Minibinder design against a YpoC-like domain protein

The starting design was a 78-residue helical minibinder that lay with its second and third helices against the target, a YpoC-like domain-containing protein from Bacillaceae. Nothing was measured here: the structures and the effects on binding all came from prediction.

Target sequence: MDNQLIIPFLEELELEGLNENVDQAISNLLSDWERIKVELEGLYRNRDQKSTLQGMKKGIGLFIQFLYWSNDRQINSKEPILINHLVITPVNLDERLAYILSRPNLFHSYRQLSELMTEQAKQYAKKNIVKKRLNQKG

Starting binder sequence: MSDRERAERIIRRIRELLDELRESPENLELEERIRRLITRAARRGDPEAVRELSELLDQLDDIVLEEFEREAARRRRQ

This is the structural model for those sequences.
């Protein structure tokens, strides 16, 4: 009954369980994403299709990990990826992520992924502001 | 109207929008509109229409990549 995400290269994604506090893990993930963005943009400019595909797979893995961690969830590598249970997500996530997964080589898929990352970072930042306000009692 | 006639009309519209985007490649709203039209039409189309829509998606991607290359070149000169 659940809408599981079909990821044809699931084994190639380096998905991890949380082994540190979630805020530090997300910070490290976003730093990795910034490095991968720079690499991907160079690879697309050079029309290196094999390397862009590999970079996009890494980026997709980081995004899925970010989705889970920012929703206080851990990925279990032996279970399907389910995004319909996540509370904070970008708008139209199902359609946009399905598009990326269907044609991960396209430069436009990279653009969509980068937008999803930015939107999720904003959601995560908003969550942290609310959390700080609740923790700061009078 | 038949599914084929509907697909042909949508494909013709997408080509018109692609021509428009080539004249204004920085237009992000038009870019996204074209992407949605292609994606939604491909879900309903027969195999021939799907193949043609896939080629149109490749054309969209070329336009977007070329604009990205122009923007990147501009930043490097500054």
């Amino acid at each position: 009954m659940d809408n599981q995400l079909i990821i044809p290269f699931l084994e190639e994604l380096e998905l991890e369980g949380l082994n540190e506090n979630v805020d530090q893990a997300i910070s490290n993930l976003l730093s990795d994403w910034e490095r991968i963005k720079v690499e991907l943009e160079g690879l697309y400019r050079n029309r290196d299709q094999k390397s862009t595909l590999q970079g996009m797979k890494k980026g997709i893995g980081l995004f899925i990990q970010f989705l889970y961690w920012s929703n206080d969830r851990q990925i279990n590598s032996k279970e399907p990826i389910l995004i319909n249970h996540l509370v904070i997500t970008p708008v139209n996530l199902d359609e946009r992520l399905a598009y990326i997964l269907s044609r991960p080589n396209l430069f436009h898929s990279y653009r969509q992924l980068s937008e999803l990352m930015t939107e999720q970072a904003k959601q995560y930042a908003k969550k942290n502001i609310v959390k700080k306000r609740l923790n700061q009692k009078g | 109207m038949s599914d084929r006639e509907r697909a042909e009309r949508i494909i013709r519209r997408i080509r018109e929008l692609l021509d428009e985007l080539r004249e204004s490649p920085e237009n992000l709203e038009l870019e996204e509109r074209i992407r949605r039209l292609i994606t939604r039409a491909a879900r309903r189309g027969d195999p021939e229409a799907v193949r043609e829509l896939s080629e149109l998606l490749d054309q969209l991607d070329d336009i977007v990549l070329e604009e990205f290359e122009r923007e990147a070149a501009r930043r490097r000169r500054q």

On binder helix 2, Glu31, Glu32 and Arg35 met a patch formed by target Glu95, Tyr99, His108, Arg111 and Gln112. Helix 3 ran from Ser54 and Asp58, beside target Arg103, to Glu69, paired with target Arg47. In between, binder Leu57, Asp61, Val64, Leu65 and Phe68 covered a largely nonpolar stretch around target Leu106 and Phe107.

Each candidate was made from the best design so far, called the parent, and compared with it. All mutations were in the binder.

Candidate 1. Arg35Leu + Leu65Gln was predicted to be strongly detrimental to binding. Leu35 still packed on target Tyr99 and His108 but could not keep the arginine's salt bridge to Glu95. Gln65 stayed on target Phe107 and traded packing on Tyr44 and Arg47 for a hydrogen bond to the Tyr44 backbone. Either mutation could have been responsible.

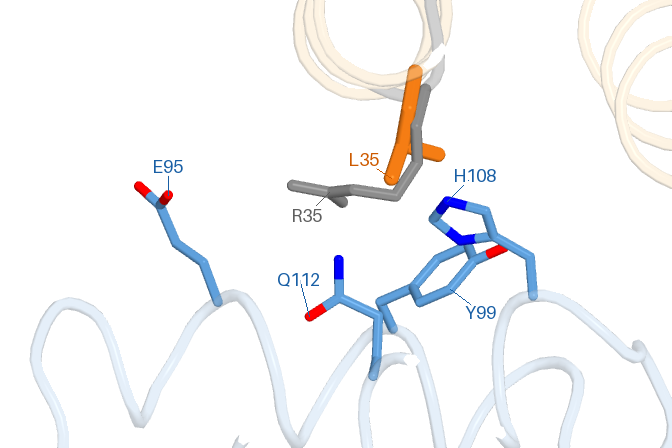
Arg35Leu with target Glu95, Tyr99, His108 and Gln112, showing the old side chain in gray, the new one in orange and the target's residues in blue. Each close-up shows one of several predicted models, with close polar atoms joined by dashes; some don't hold up in repeat predictions, and the text doesn't count them.

Candidate 2. Asp58Phe + Asp61Tyr gave a likely far poorer binder than the parent, one that could not be placed reliably on the target. Asp58 had formed a salt bridge with target Arg103, and Asp61 had hydrogen-bonded to the backbone of target Phe107 and His108. Bulky rings probably suited one or both of these polar sites badly.

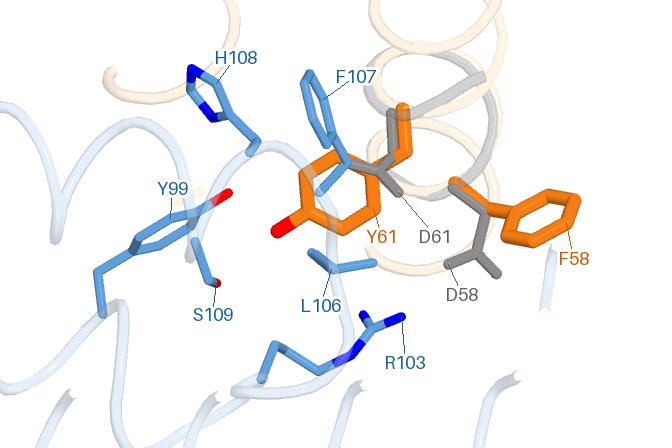
Asp58Phe + Asp61Tyr laid onto the parent's pose, with target Tyr99, Arg103, Leu106, Phe107, His108 and Ser109.

Candidate 3. Asp61Glu was expected to weaken binding greatly. Glu61 kept the charge and the packing on target Leu106 and Phe107, but bonded to the backbone of Phe107 alone. Binder Glu31 also lost target His108, and binder Arg35 its salt bridge. An extra methylene seemed to spoil the fit against the target backbone.

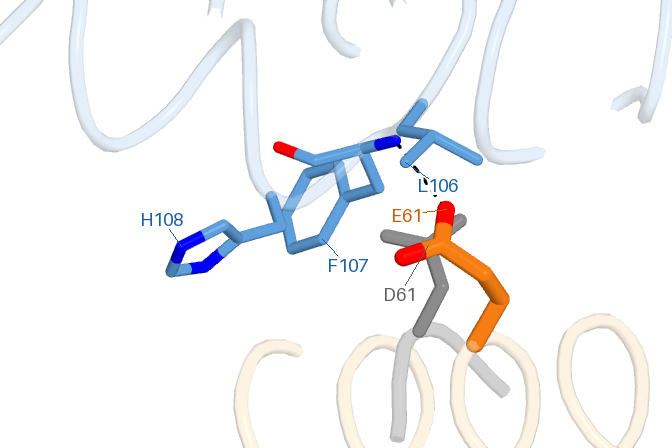
Asp61Glu with target Leu106, Phe107 and His108.

Candidate 4. Arg35Lys + Asp61Leu was likely very harmful to binding, and no dependable bound arrangement emerged. Lysine kept the charge at position 35, whereas leucine could not make the hydrogen bonds of Asp61 to the target backbone. That loss was a plausible cause, although the mutations were not separated.

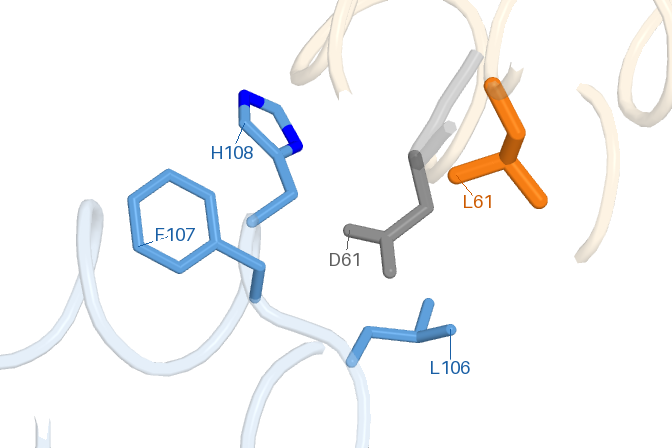
Asp61Leu laid onto the parent's pose, with target Leu106, Phe107 and His108.

Candidate 5. Leu57Met gave a predicted better binder and became the parent. Leu57 had packed on target Tyr99 and Leu106, while Met57 rested on Leu106 only. Binder Glu69 gained contact with target Arg45, but Glu31 lost target His108 and Arg35 lost target Glu95. Flexible methionine may have settled more easily here, though the contacts did not explain the gain.

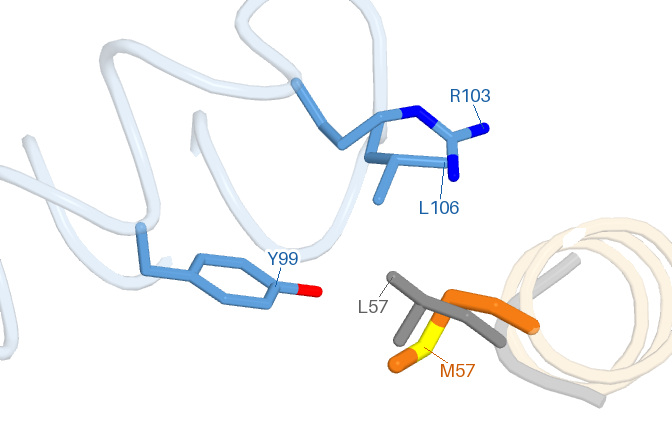
Leu57Met with target Tyr99, Arg103 and Leu106.

Candidate 6. Asp61Ser was expected to weaken binding sharply, and left the binder's position uncertain. Serine is shorter than aspartate and uncharged, so in this parent it may have been unable to replace the hold on the backbone of target Phe107 and His108.

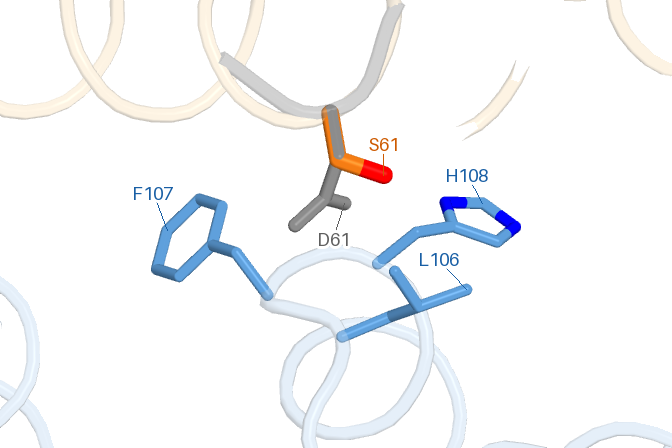
Asp61Ser laid onto the parent's pose, with target Leu106, Phe107 and His108.

Candidate 7. Arg35Leu, this time alone, was predicted to be highly detrimental. In this parent Arg35 had packed on target His108 and hydrogen-bonded to it, while Leu35 touched only Tyr99. New contacts nearby, including binder Met57 on target Tyr99, did not compensate. The site appeared to prefer a long polar side chain that reached His108.

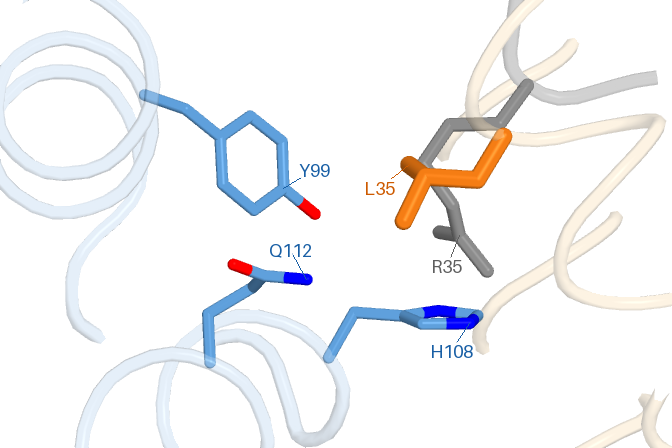
Arg35Leu with target Tyr99, His108 and Gln112.

Candidate 8. Asp61Glu, now alongside Met57, made a likely much poorer binder. Glu61 again missed the backbone of target His108, and also stopped packing on Phe107. The repeat suggested that geometry mattered more here than charge.

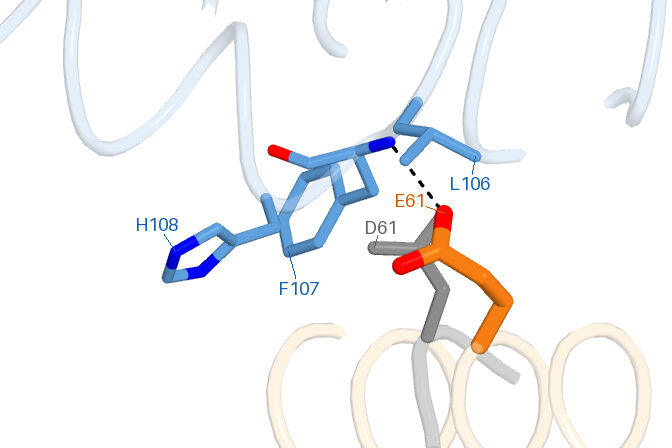
Asp61Glu in the Met57 parent, with target Leu106, Phe107 and His108.

Candidate 9. Glu31Lys + Phe68Val was expected to weaken binding severely, and the complex could not be modelled with confidence. Glu31 had paired with target Arg111, which a lysine would tend to repel. Phe68 had covered target Glu41 and Phe107, and valine offers much less surface. Either loss might have sufficed.

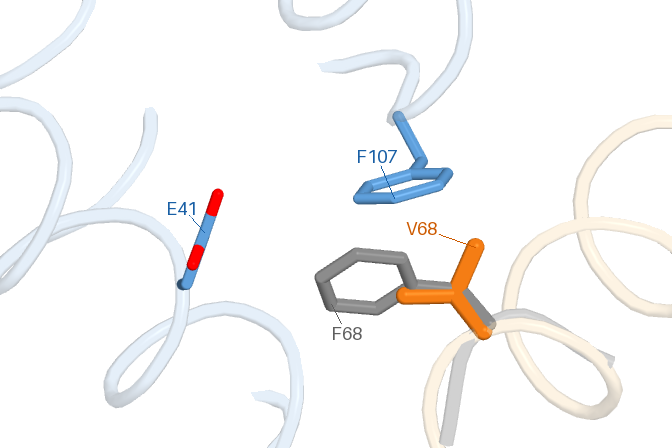
Phe68Val laid onto the parent's pose, with target Glu41 and Phe107.

Candidate 10. Val64Gln was likely detrimental to binding. Gln64 kept the valine's packing on target Phe107, reached His108 and hydrogen-bonded to Arg111. Helix 2 gained contacts too, while binder Glu69 lost target Arg45. The added contacts did not account for the result, but partly burying an amide against an aromatic ring may have been costly.

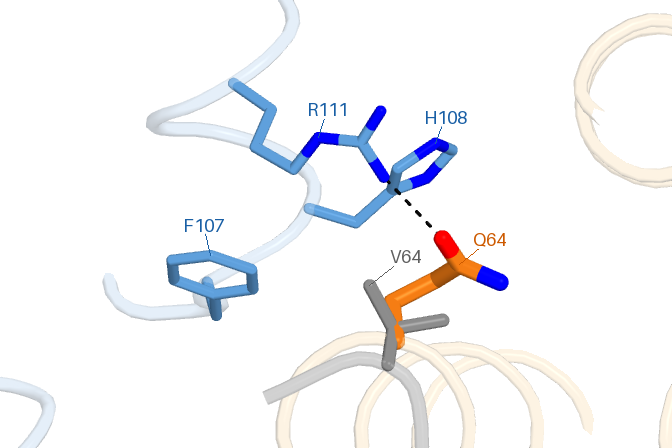
Val64Gln with target Phe107, His108 and Arg111.

Candidate 11. Leu65Trp + Arg76Leu gave a predicted poorer binder. Trp65 stayed on target Tyr44 and Phe107 but touched Arg45 in place of Arg47. Leu76 removed a positive charge from beside target Arg45 and made no lasting contact. Since that should have eased repulsion, the bulky tryptophan was the likelier culprit, though it was not tried alone.

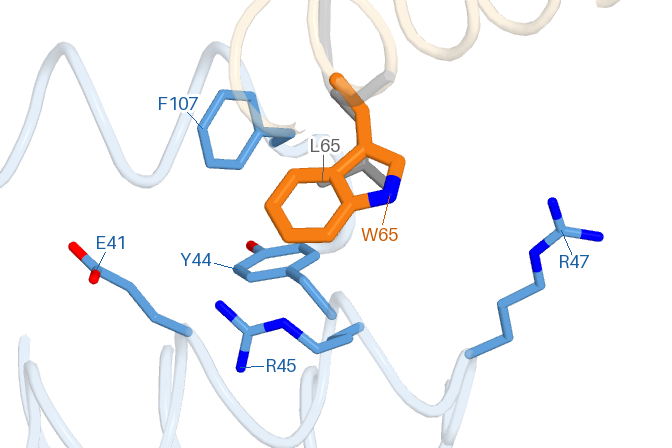
Leu65Trp with target Glu41, Tyr44, Arg45, Arg47 and Phe107.

Candidate 12. Asp58Gly was expected to weaken binding greatly. The salt bridge to target Arg103 disappeared, Gly58 made no stable contact, and the binder shifted on the target. The charge pair probably anchored this end of helix 3, and glycine may also have loosened the helix.

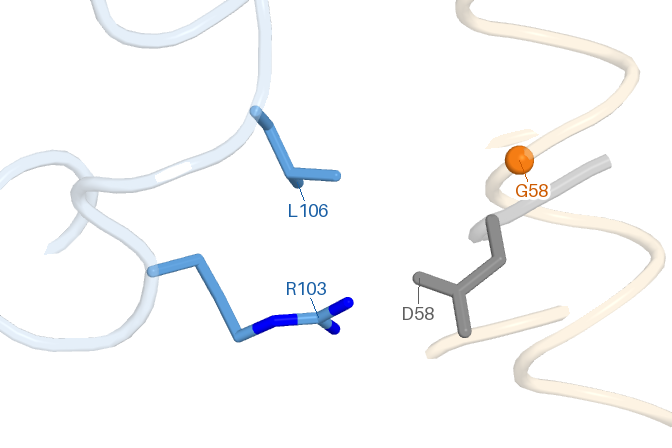
Asp58Gly with target Arg103 and Leu106.

Candidate 13. Ser54His was predicted to benefit binding and was carried forward. Ser54 had hydrogen-bonded to target Arg103, whereas His54 packed on it and bonded to it through the backbone. A flat ring against the arginine plausibly added useful surface. Binder Glu31 regained target His108 and Arg35 reached target Gln112, while Leu65 and Glu69 lost target Tyr44 and Arg45, respectively.

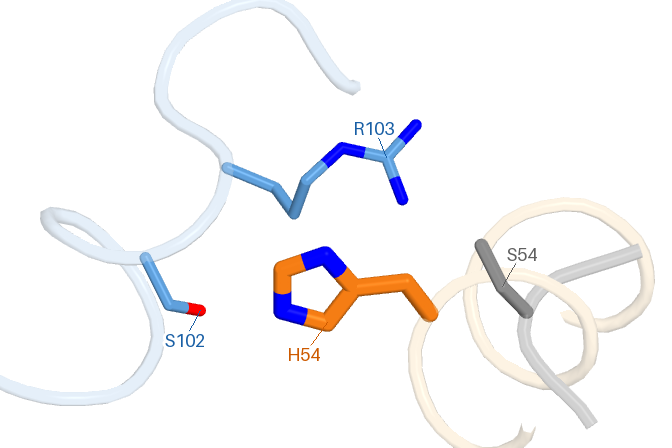
Ser54His with target Ser102 and Arg103.

Candidate 14. Met57Ala made a likely far poorer binder. In this parent Met57 had packed on target Tyr99, Arg103 and Leu106, which alanine only grazed. Helix 2 rearranged its contacts, with Glu31 leaving target His108 and Arg35 leaving target Tyr99. The hollow apparently needed a sizeable nonpolar side chain to fill it.

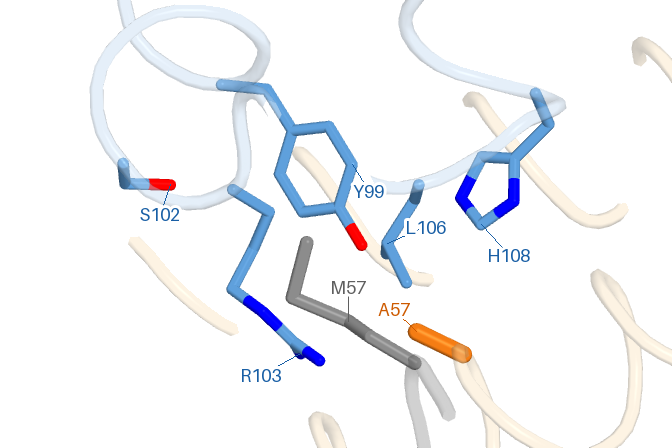
Met57Ala with target Tyr99, Ser102, Arg103, Leu106 and His108.

Candidate 15. Asp61Ser + Ala72Glu was expected to strengthen binding and became the parent. Ser61 kept the hydrogen bonds to the backbone of target Phe107 and His108 and still packed on Leu106, though no longer on Phe107. Ala72 had made no lasting contact, but Glu72 formed a salt bridge with target Arg45, despite the like charge of target Glu41 nearby. Binder His54 lost its backbone bond. Asp61Ser had fared badly in candidate 6, so the new salt bridge, His54 or both may have made serine workable, and neither mutation could be credited alone.

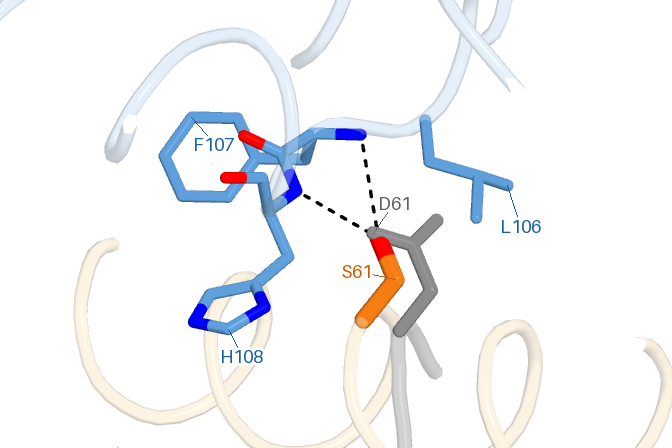
Asp61Ser with target Leu106, Phe107 and His108.

Candidate 16. Arg40Ser was likely neutral for binding and was not kept. The salt bridge from Arg40 to target Glu95 was lost, but binder Arg35 took it over and also hydrogen-bonded to target Gln112. The arginines seemed able to substitute for each other at Glu95.

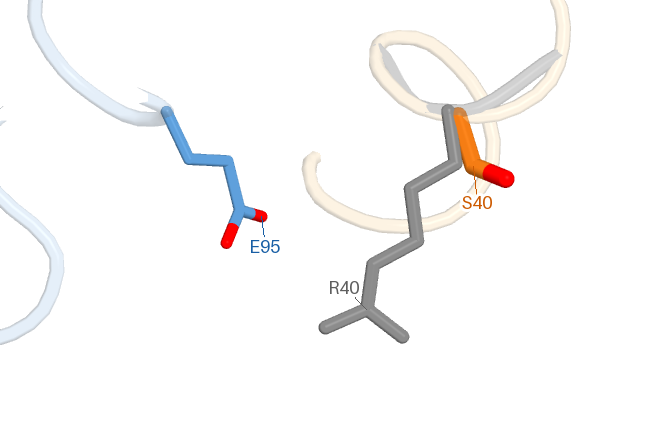
Arg40Ser with target Glu95.

Candidate 17. Arg35Phe gave a predicted poorer binder. Phe35 kept the packing on target Tyr99, His108 and Gln112 and added Arg96, but binder Met57 came off target Arg103 and Leu106. The ring may have gained its surface at the expense of helix 3, and like leucine it lacked arginine's polar tip.

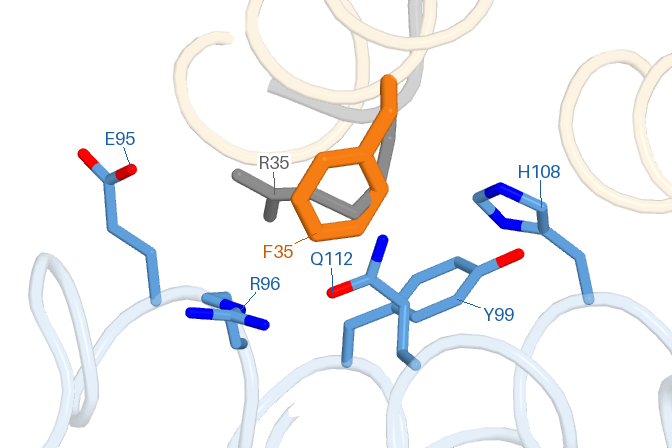
Arg35Phe with target Glu95, Arg96, Tyr99, His108 and Gln112.

Candidate 18. Leu65His was expected to leave binding about unchanged and was not kept. His65 preserved the packing on target Arg47 and Phe107, touched Tyr44 and hydrogen-bonded to Arg47. The new bond may simply have offset the loss of nonpolar character.

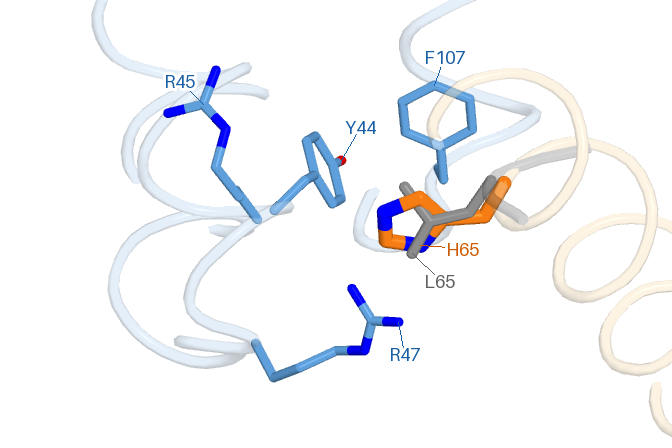
Leu65His with target Tyr44, Arg45, Arg47 and Phe107.

Candidate 19. Glu16Arg + Arg43Lys was likely neutral for binding, and the parent stayed. Position 16, on helix 1, had no lasting target contact with either residue. Arg43 had only brushed target Asp94, Glu95 and Ala98, so Lys43 gave up little in losing them.

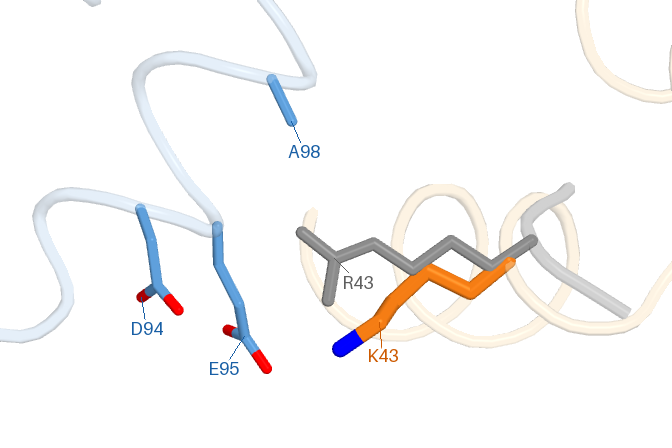
Arg43Lys with target Asp94, Glu95 and Ala98.

The best design was candidate 15, carrying Ser54His + Leu57Met + Asp61Ser + Ala72Glu. It was predicted to bind far better than the starting design, with a confidently modelled interface.

Final binder sequence: MSDRERAERIIRRIRELLDELRESPENLELEERIRRLITRAARRGDPEAVRELHELMDQLSDIVLEEFEREEARRRRQ

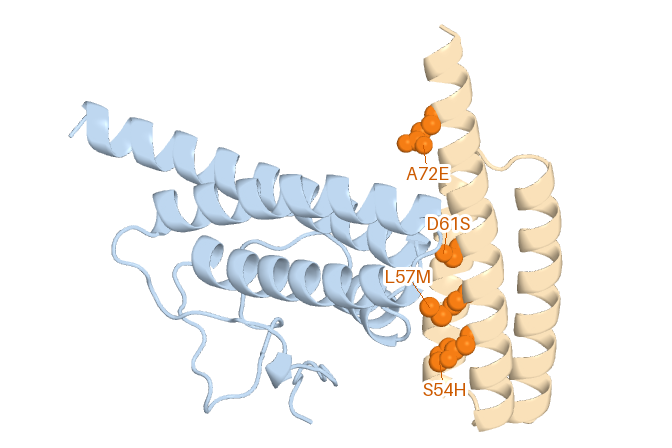
The final complex, with the target in pale blue, the binder in pale orange and the side chains that differ from the start as orange spheres.

Overall, the predictions favored a binder whose third helix covered target Leu106 and Phe107 and was held by salt bridges at both ends. At one end, they favored His54 and Asp58 against target Arg103, with Met57 filling the hollow beside target Tyr99. In the middle, position 61 needed a short polar side chain bonding to the backbone of target Phe107 and His108: aspartate, or serine in the company of His54 and Glu72. Around target Phe107, the best design kept nonpolar Val64, Leu65 and Phe68, with histidine tolerated at 65. At the far end, binder Glu69 and Glu72 paired with target Arg47 and Arg45. On helix 2, it kept Glu31 facing target Arg111 and Arg35 along target His108, while Arg40 was dispensable.

The predictions argued against longer side chains at binder position 61, nonpolar ones at 35, glutamine at 64, and cutting back the side chains at 57 or 58. Lysine at 31, tryptophan at 65 and valine at 68 were also suspect, though each appeared only in a paired mutation.